Target, a bacterial rhodanese domain-containing protein: MIMHARTEEPMAMQLRDKLKQAKELVPSIAPLDAVSRLGRDDVVFVDVRDLHELTKDGTIPGSVHVSRGALEFAIDPKSPAHKKPLSREVTFIVFCASGMRSLLAGQTMLEMGVKNVMSLEGGYTGWRKEGGPSTTASV

Starting design, a 68-residue minibinder: MLSREEKEKAFERIKKIAGVAGDDPEARKEFLENSRGFLERYLAKRFGMDPEEAERLMEEVKEEVERQ

Folding the sequences together gives this model.
Amino acid sequence: MIMHARTEEPMAMQLRDKLKQAKELVPSIAPLDAVSRLGRDDVVFVDVRDLHELTKDGTIPGSVHVSRGALEFAIDPKSPAHKKPLSREVTFIVFCASGMRSLLAGQTMLEMGVKNVMSLEGGYTGWRKEGGPSTTASV
Amino acid sequence: MLSREEKEKAFERIKKIAGVAGDDPEARKEFLENSRGFLERYLAKRFGMDPEEAERLMEEVKEEVERQ
């Protein structure tokens, strides 16, 4: 007997289920472990928040901004919206405000062939609560 | 108490982290001051430093950056 597949909508997933799946695939990294990766050539921090969040609250120094809604277009090298840093052979530490969007973003990145992706645990909010550095988004 | 080798690793790690502020020594110094508490807790967690060791190491890195 198939547990959930017996409903008329067997493939509908709740957010909780999507996050659980993403957590199984995308490793998390805590702020105090992630800080050692700042300034490294083999690590790129990726801020997937909306632009408004960066202009309001700042971002992690050295990060690349790609909103979650633009992510797939930024990853694909054949897209006119491609962002070259995302094709590098490095580790990506993806973050959003609380860590949920970045888990889903990290899963999408893995599905599209990015090999080394981690999600910042607790997101930018957790990073700032720990006293993590911030820079103002430039004009 | 950390060995000399471990203290040297921690020193170079903090110096490398400060590099995210760019090449300007004043910017690196400011970054270290603004992130001091966070980096001291990082040192405690990663290297097992007690608060006094972490504070001393942070001062040593700041002095090194100033000499540049």

The site comprised the target's helical stretch from Pro31 to Arg37, loop residues Leu38 to Arg40, Pro61 and Gly62, and the segment from Glu130 to Pro133. The binder met it with Arg13, Ile17 and Val20 on helix 1, and Phe31, Phe38, Arg41, Tyr42 and Lys45 on helix 2. All structures and changes in binding described here were predicted by computation, not measured. The starting design served as the first lead.

The p.Ser35Leu, p.Lys45Tyr mutant was predicted to have much lower affinity than the starting design. On binder helix 2, Ser35 had only grazed target Pro133, while Lys45 had rested on target Leu32 and formed a salt bridge with Asp33. The mutant could not be placed reliably, so neither mutation could be singled out.

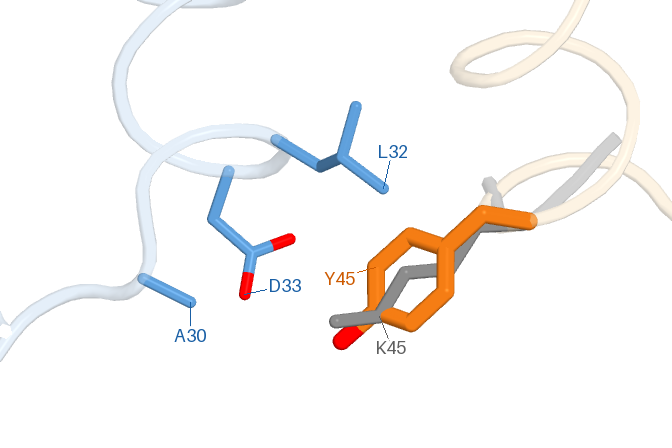
The p.Lys45Tyr mutation near target Leu32 and Asp33, with the old side chain gray, the new one orange and target residues blue. Throughout, dashed lines are the polar contacts of just the one model drawn; the text follows the consensus of the predictions, so the two can differ.

Together, p.Val20Tyr and p.Leu39Phe were predicted to make a looser binder than the current lead. Binder Val20 had lain against target Gly39 and Pro61, and binder Leu39 had brushed target Val35. The larger rings may have fitted poorly, but the new pose was uncertain.

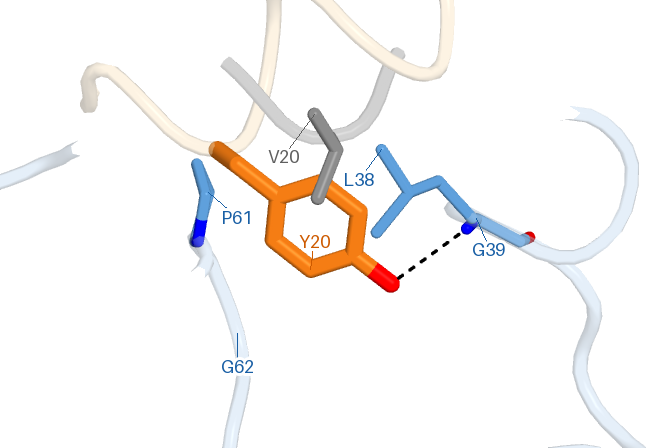
The p.Val20Tyr mutation beside target Leu38, Gly39, Pro61 and Gly62.

With p.Lys16Arg and p.Arg41Ser, modelled association was on par with the current lead, which was kept. On binder helix 1, Lys16 had scarcely reached the target, whereas Arg16 hydrogen-bonded to the backbone of target Ser36 and Leu38 and lay against Gly39 and the like-charged Arg40. Binder Ser41 still touched target Leu32 but lacked arginine's salt bridge and backbone hydrogen bond to Glu130. Gains and losses may have cancelled.

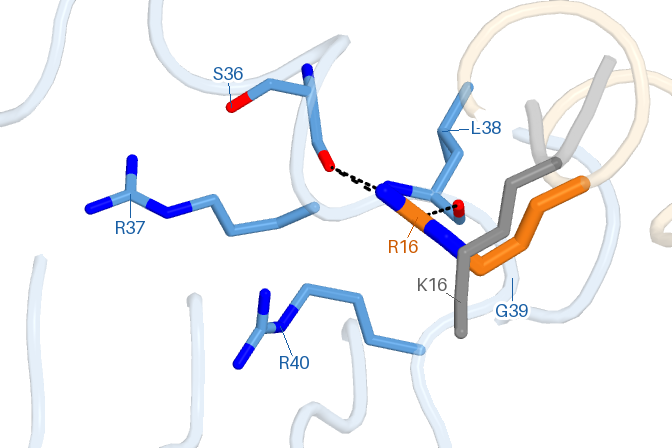
The p.Lys16Arg mutation alongside target Ser36 to Arg40.

The p.Ile17Thr, p.Phe38Tyr mutant looked like a far worse binder than the current lead in the prediction. Binder Ile17 had covered target Val35, Ser36 and Leu38, while binder Phe38 had nestled among target Pro31, Leu32, Val35, Trp127 and Glu130 to Pro133. No dependable pose emerged, but both mutations added hydroxyls, which are costly to bury without a partner.

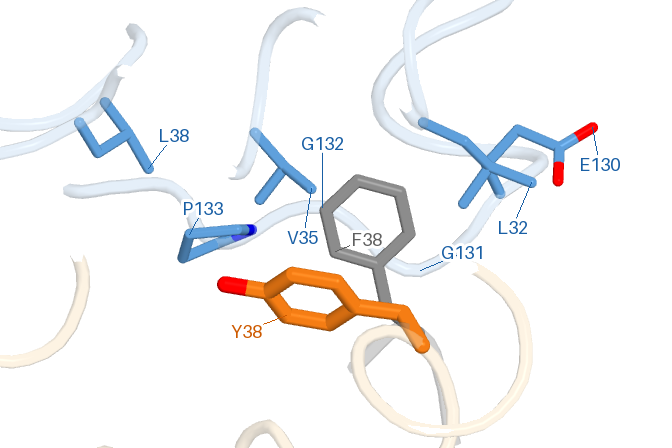
The p.Phe38Tyr mutation among target Leu32, Val35 and Glu130 to Pro133.

Combining p.Phe38Ala and p.Arg41Glu sharply reduced predicted affinity. The new contacts were unresolved, but alanine presumably vacated the space the binder's ring had filled, and glutamate could have repelled target Glu130.

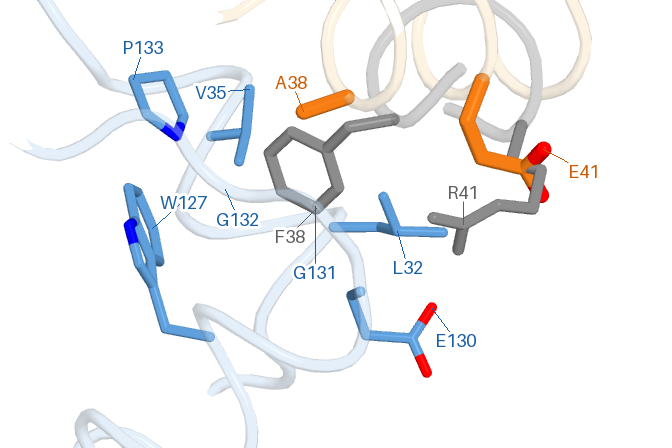
The p.Phe38Ala and p.Arg41Glu mutations with target Leu32, Val35, Trp127 and Glu130.

The mutations p.Arg41Tyr and p.Lys45Trp were expected to make the binder far looser than the current lead. They replaced the charged partners of target Glu130 and Asp33 with bulky, neutral rings. Either the lost charge or the added size could have mattered, and no trustworthy pose was available to distinguish them.

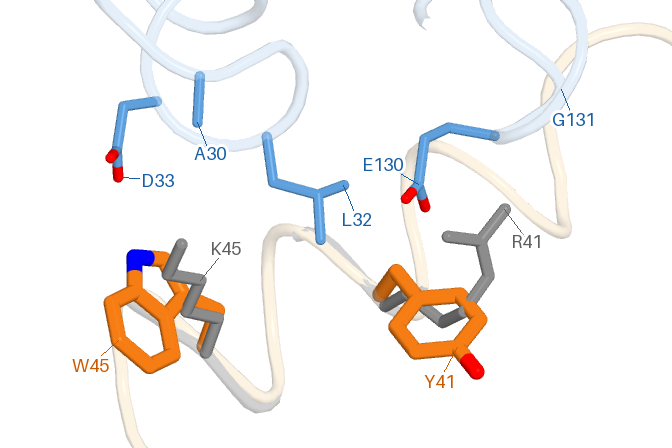
The p.Arg41Tyr, p.Lys45Trp mutant overlaid on the earlier design's pose, near target Leu32, Asp33 and Glu130.

For the binder carrying p.Lys16Ile and p.Arg41Ile, computed association was strongly disfavored relative to the current lead. Its position on the target was unclear. Isoleucine could not reproduce binder Arg41's bonds to target Glu130, and, unlike in the serine mutant, position 16 offered no side-chain hydrogen bonds that might compensate.

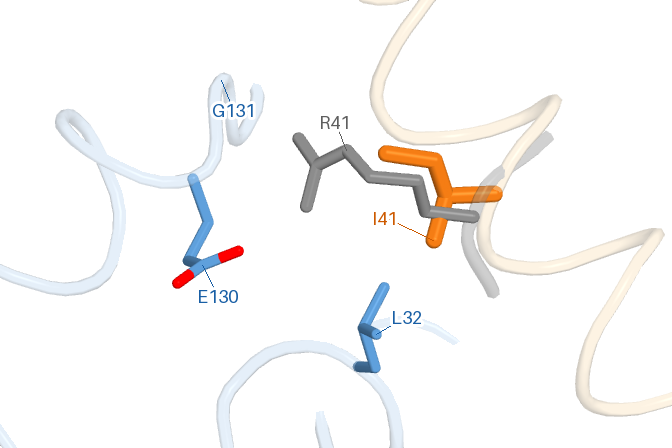
The p.Arg41Ile mutation near target Leu32, Glu130 and Gly131.

The p.Leu39Val, p.Lys45Asn mutant was modelled as a much worse binder than the current lead. Asparagine could not keep the salt bridge to target Asp33. Binder Leu39 had made little target contact, so shortening it might instead have disturbed the binder's own packing, though no clear pose supported either explanation.

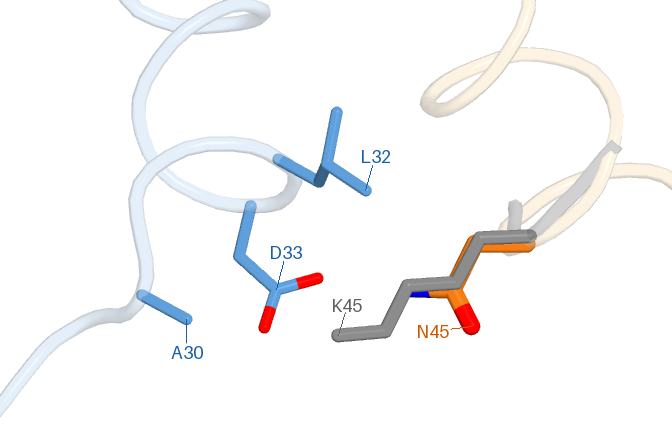
The p.Lys45Asn mutation overlaid on the earlier design's pose, near target Leu32 and Asp33.

The pair p.Tyr42Phe and p.Asp50Thr enhanced predicted affinity, and this mutant became the current lead. Binder Phe42 stayed against target Val35 and Ser36 but gave up tyrosine's contact with Leu32, and binder Lys16 settled against target Gly39. Binder position 50, in a loop, had no steady target contact before or after. A ring without a hydroxyl may have suited the nonpolar surface of target Val35, although the mutations were not tested separately.

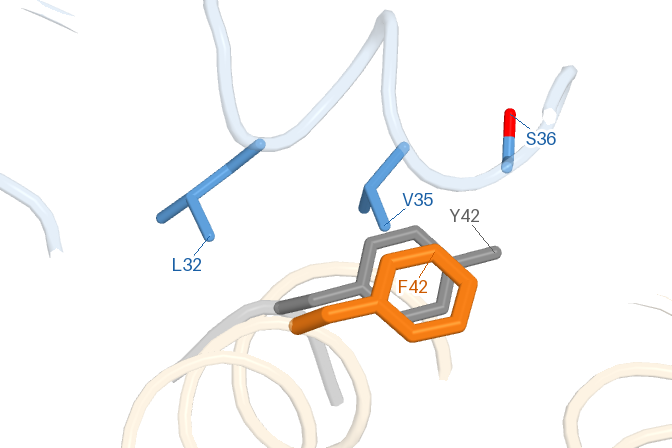
The p.Tyr42Phe mutation beside target Leu32, Val35 and Ser36.

Introducing p.Phe38Lys and p.Arg41Tyr was predicted to make a much looser binder than the current lead. No convincing complex was found. Lysine probably brought a charge into the largely nonpolar seat of binder Phe38, while tyrosine could not form a salt bridge with target Glu130.

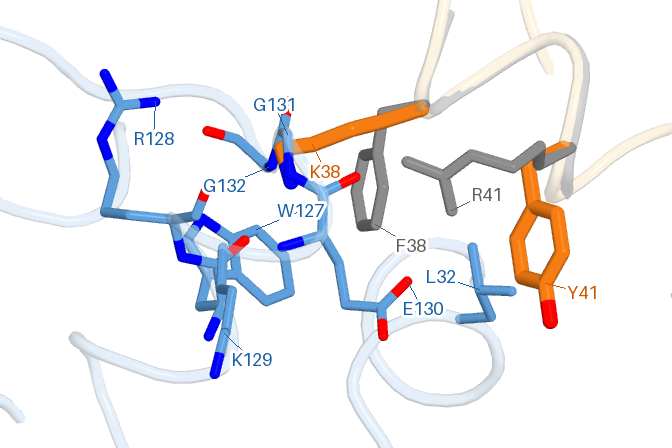
The p.Phe38Lys, p.Arg41Tyr mutant overlaid on the earlier design's pose, with target Leu32 and Trp127 to Gly132.

With p.Val20Leu and p.Arg41Thr, predicted association was heavily disfavored relative to the current lead. Binder Val20 had sat against target Leu38 and Pro61, where leucine may have been too long, and threonine lacked arginine's reach toward target Glu130. The mutant's own contacts could not be established.

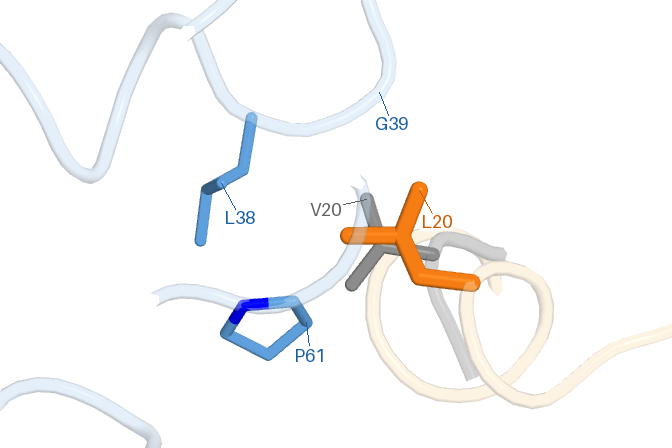
The p.Val20Leu mutation beside target Leu38, Gly39 and Pro61.

The p.Val20Ala, p.Phe38Met mutant looked like a worse binder than the current lead in the model. Binder Ala20 still touched target Leu38 and Pro61, and binder Met38 kept the ring's contacts except target Pro133. Binder Ile17, Phe31 and Ser35 gained contact with target Ser36, Pro61 and Pro133, respectively, while binder Arg41 left target Leu32. Flexible methionine may have filled the space less well than a flat ring.

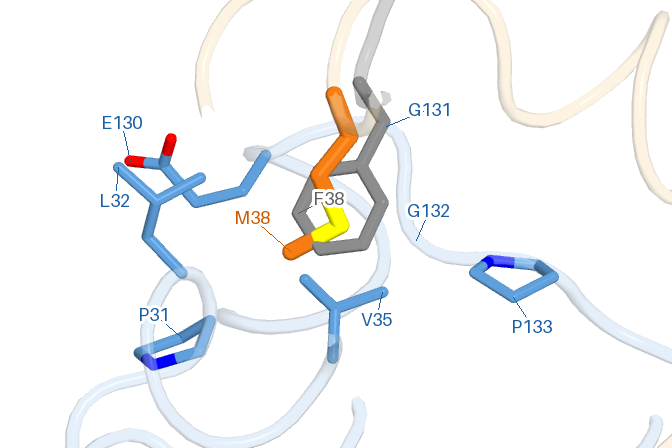
The p.Phe38Met mutation among target Pro31, Leu32, Val35 and Glu130 to Pro133.

Pairing p.Ile17Val with p.Phe31Trp greatly reduced computed affinity. Binder Ile17 had leaned on target Val35 and Leu38, and binder Phe31 on target Pro133. Valine may have left a gap, or tryptophan may have crowded the loop, but the pose was too doubtful to tell.

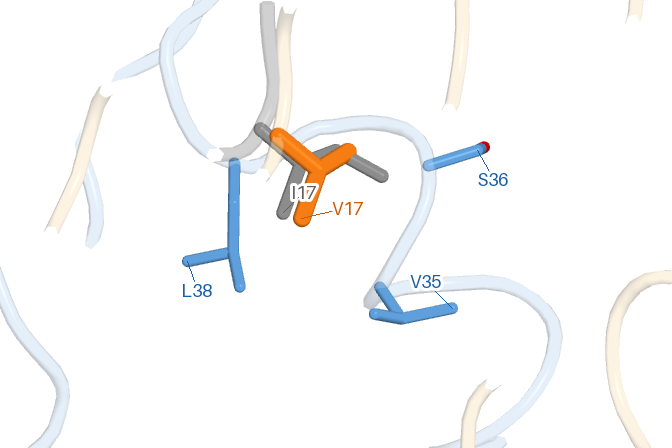
The p.Ile17Val mutation near target Val35, Ser36 and Leu38.

The mutations p.Lys16Leu and p.Arg41His were expected to leave the binder far looser than the current lead. Binder Lys16 had touched target Gly39, and binder Arg41 had bonded to target Glu130. Shorter, mostly neutral histidine was plausibly a poor substitute, though the mutant could not be positioned with confidence.

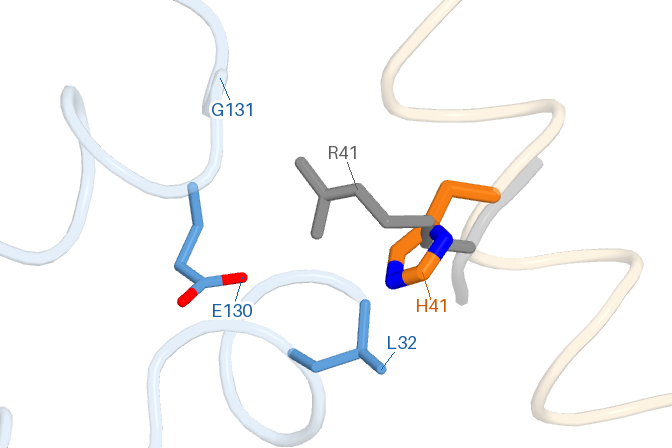
The p.Arg41His mutation near target Leu32, Glu130 and Gly131.

For the binder carrying p.Val20Ala and p.Phe31Leu, predicted association was strongly favored over the current lead, and both mutations were carried forward. Binder Ala20 stayed on target Leu38 and Pro61 and added a backbone-to-backbone hydrogen bond with Gly62. Binder Leu31 reached target Pro61 as well as Pro133, and binder Ser35 also settled on that second proline, although binder Arg41 lost its salt bridge. Smaller side chains may have let the helices sit closer to the target's loops. Since Ala20 had also appeared in a losing mutant, the gain could have depended on Leu31 or on the combination.

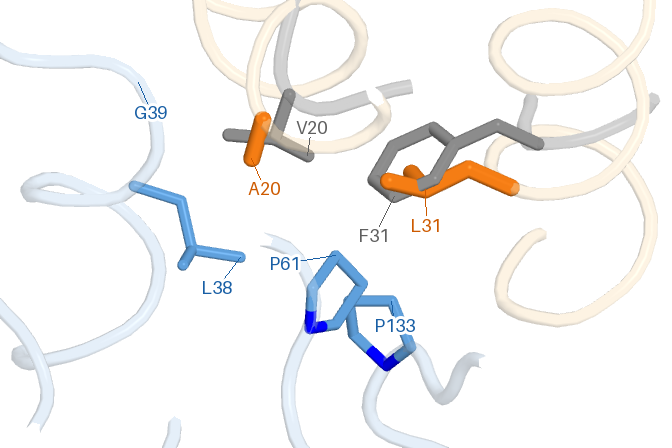
The p.Val20Ala and p.Phe31Leu mutations with target Leu38, Gly39, Pro61 and Pro133.

The p.Ile17Tyr, p.Leu31Ile mutant was modelled as a far worse binder than the current lead. No reliable arrangement emerged. Tyrosine may have been too large against target Val35 and Leu38, and isoleucine, branched nearer the backbone, may not have spanned target Pro61 and Pro133 as leucine had.

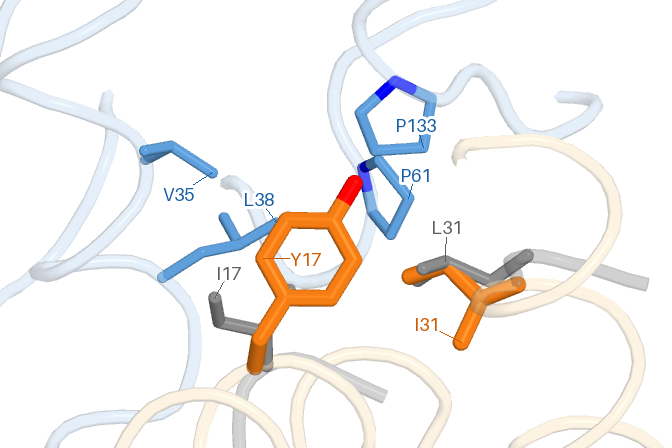
The p.Ile17Tyr and p.Leu31Ile mutations with target Val35, Leu38, Pro61 and Pro133.

Together, p.Lys16Gln and p.Lys45Tyr enhanced predicted affinity, making this mutant the current lead. Where binder Lys16 had touched only target Gly39, Gln16 also met Arg40 and hydrogen-bonded to the backbone of Ser36 and Leu38, as arginine had earlier but without its charge. Binder Tyr45 lay on target Leu32 and Asp33, replacing the salt bridge with a hydrogen bond. Binder Arg13 gained a hydrogen bond to target Ser36 and no longer sat near target Arg40, while binder Phe38 lost touch with target Trp127. New hydrogen bonds and less repulsion may explain the gain. The earlier failure involving Tyr45 could therefore have reflected p.Ser35Leu or the different background.

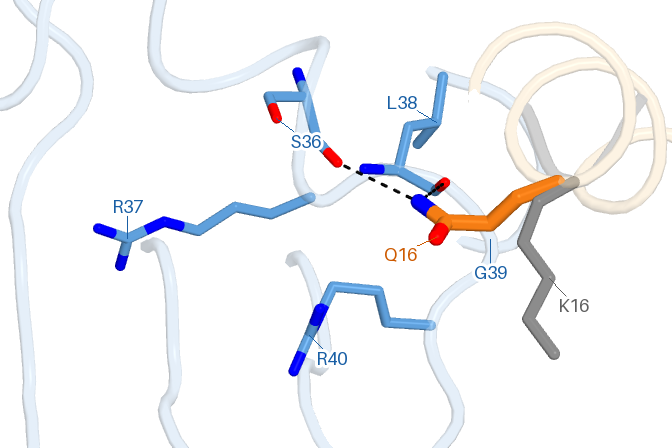
The p.Lys16Gln mutation alongside target Ser36 to Arg40.

The mutations p.Asp24Arg and p.Arg56Glu were predicted to make the binder neither tighter nor looser than the current lead, and were not kept. These charge reversals, in a binder loop and helix 3, involved no steady target contact before or after.

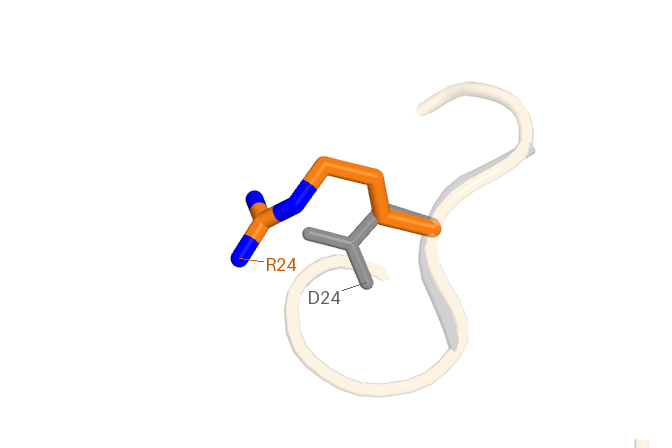
The p.Asp24Arg mutation, with no target residue close enough to draw.

With p.Arg4Pro and p.Lys62Ile, computed association was on par with the current lead, which stayed in place. Neither the old nor the new side chains, on binder helices 1 and 3, consistently reached the target.

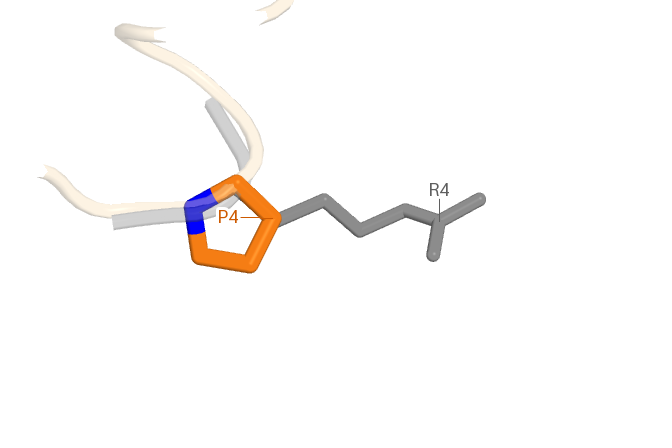
The p.Arg4Pro mutation, with no target residue near enough to show.

The best design overall carried p.Lys16Gln, p.Val20Ala, p.Phe31Leu, p.Tyr42Phe, p.Lys45Tyr and p.Asp50Thr. It was predicted to bind far better than the start, with a confidently modelled interface, although the hydrogen bond to target Gly62 was no longer seen.

Final design: MLSREEKEKAFERIKQIAGAAGDDPEARKELLENSRGFLERFLAYRFGMTPEEAERLMEEVKEEVERQ

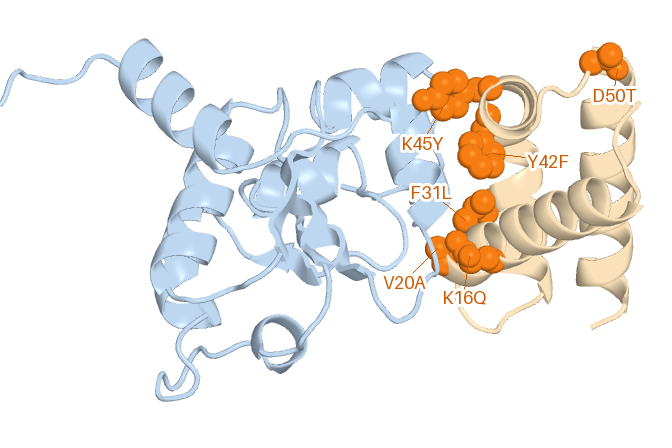
The whole final complex, with the target pale blue, the binder pale orange and side chains that differ from the start as orange spheres.

The predictions favored a nonpolar center, with binder Phe38 between target Leu32, Val35 and the Glu130 to Pro133 segment, and binder Ile17 and Phe42 around target Val35. Near target Pro61 and Pro133, they favored compact binder side chains, Ala20 together with Leu31. At the edges they favored hydrogen bonding: binder Arg13 to target Ser36, neutral Gln16 to the target backbone beside Arg40, Arg41 to the backbone of target Glu130, and Tyr45 to target Asp33. Neither original salt bridge remained in the best design.

The predictions argued against replacing binder Phe38 or Ile17, enlarging position 20, or putting tryptophan or isoleucine at 31. Every mutant lacking binder Arg41 fared far worse, except the one pairing Ser41 with Arg16. Because mutations always came in pairs, these preferences at single positions remained inferences.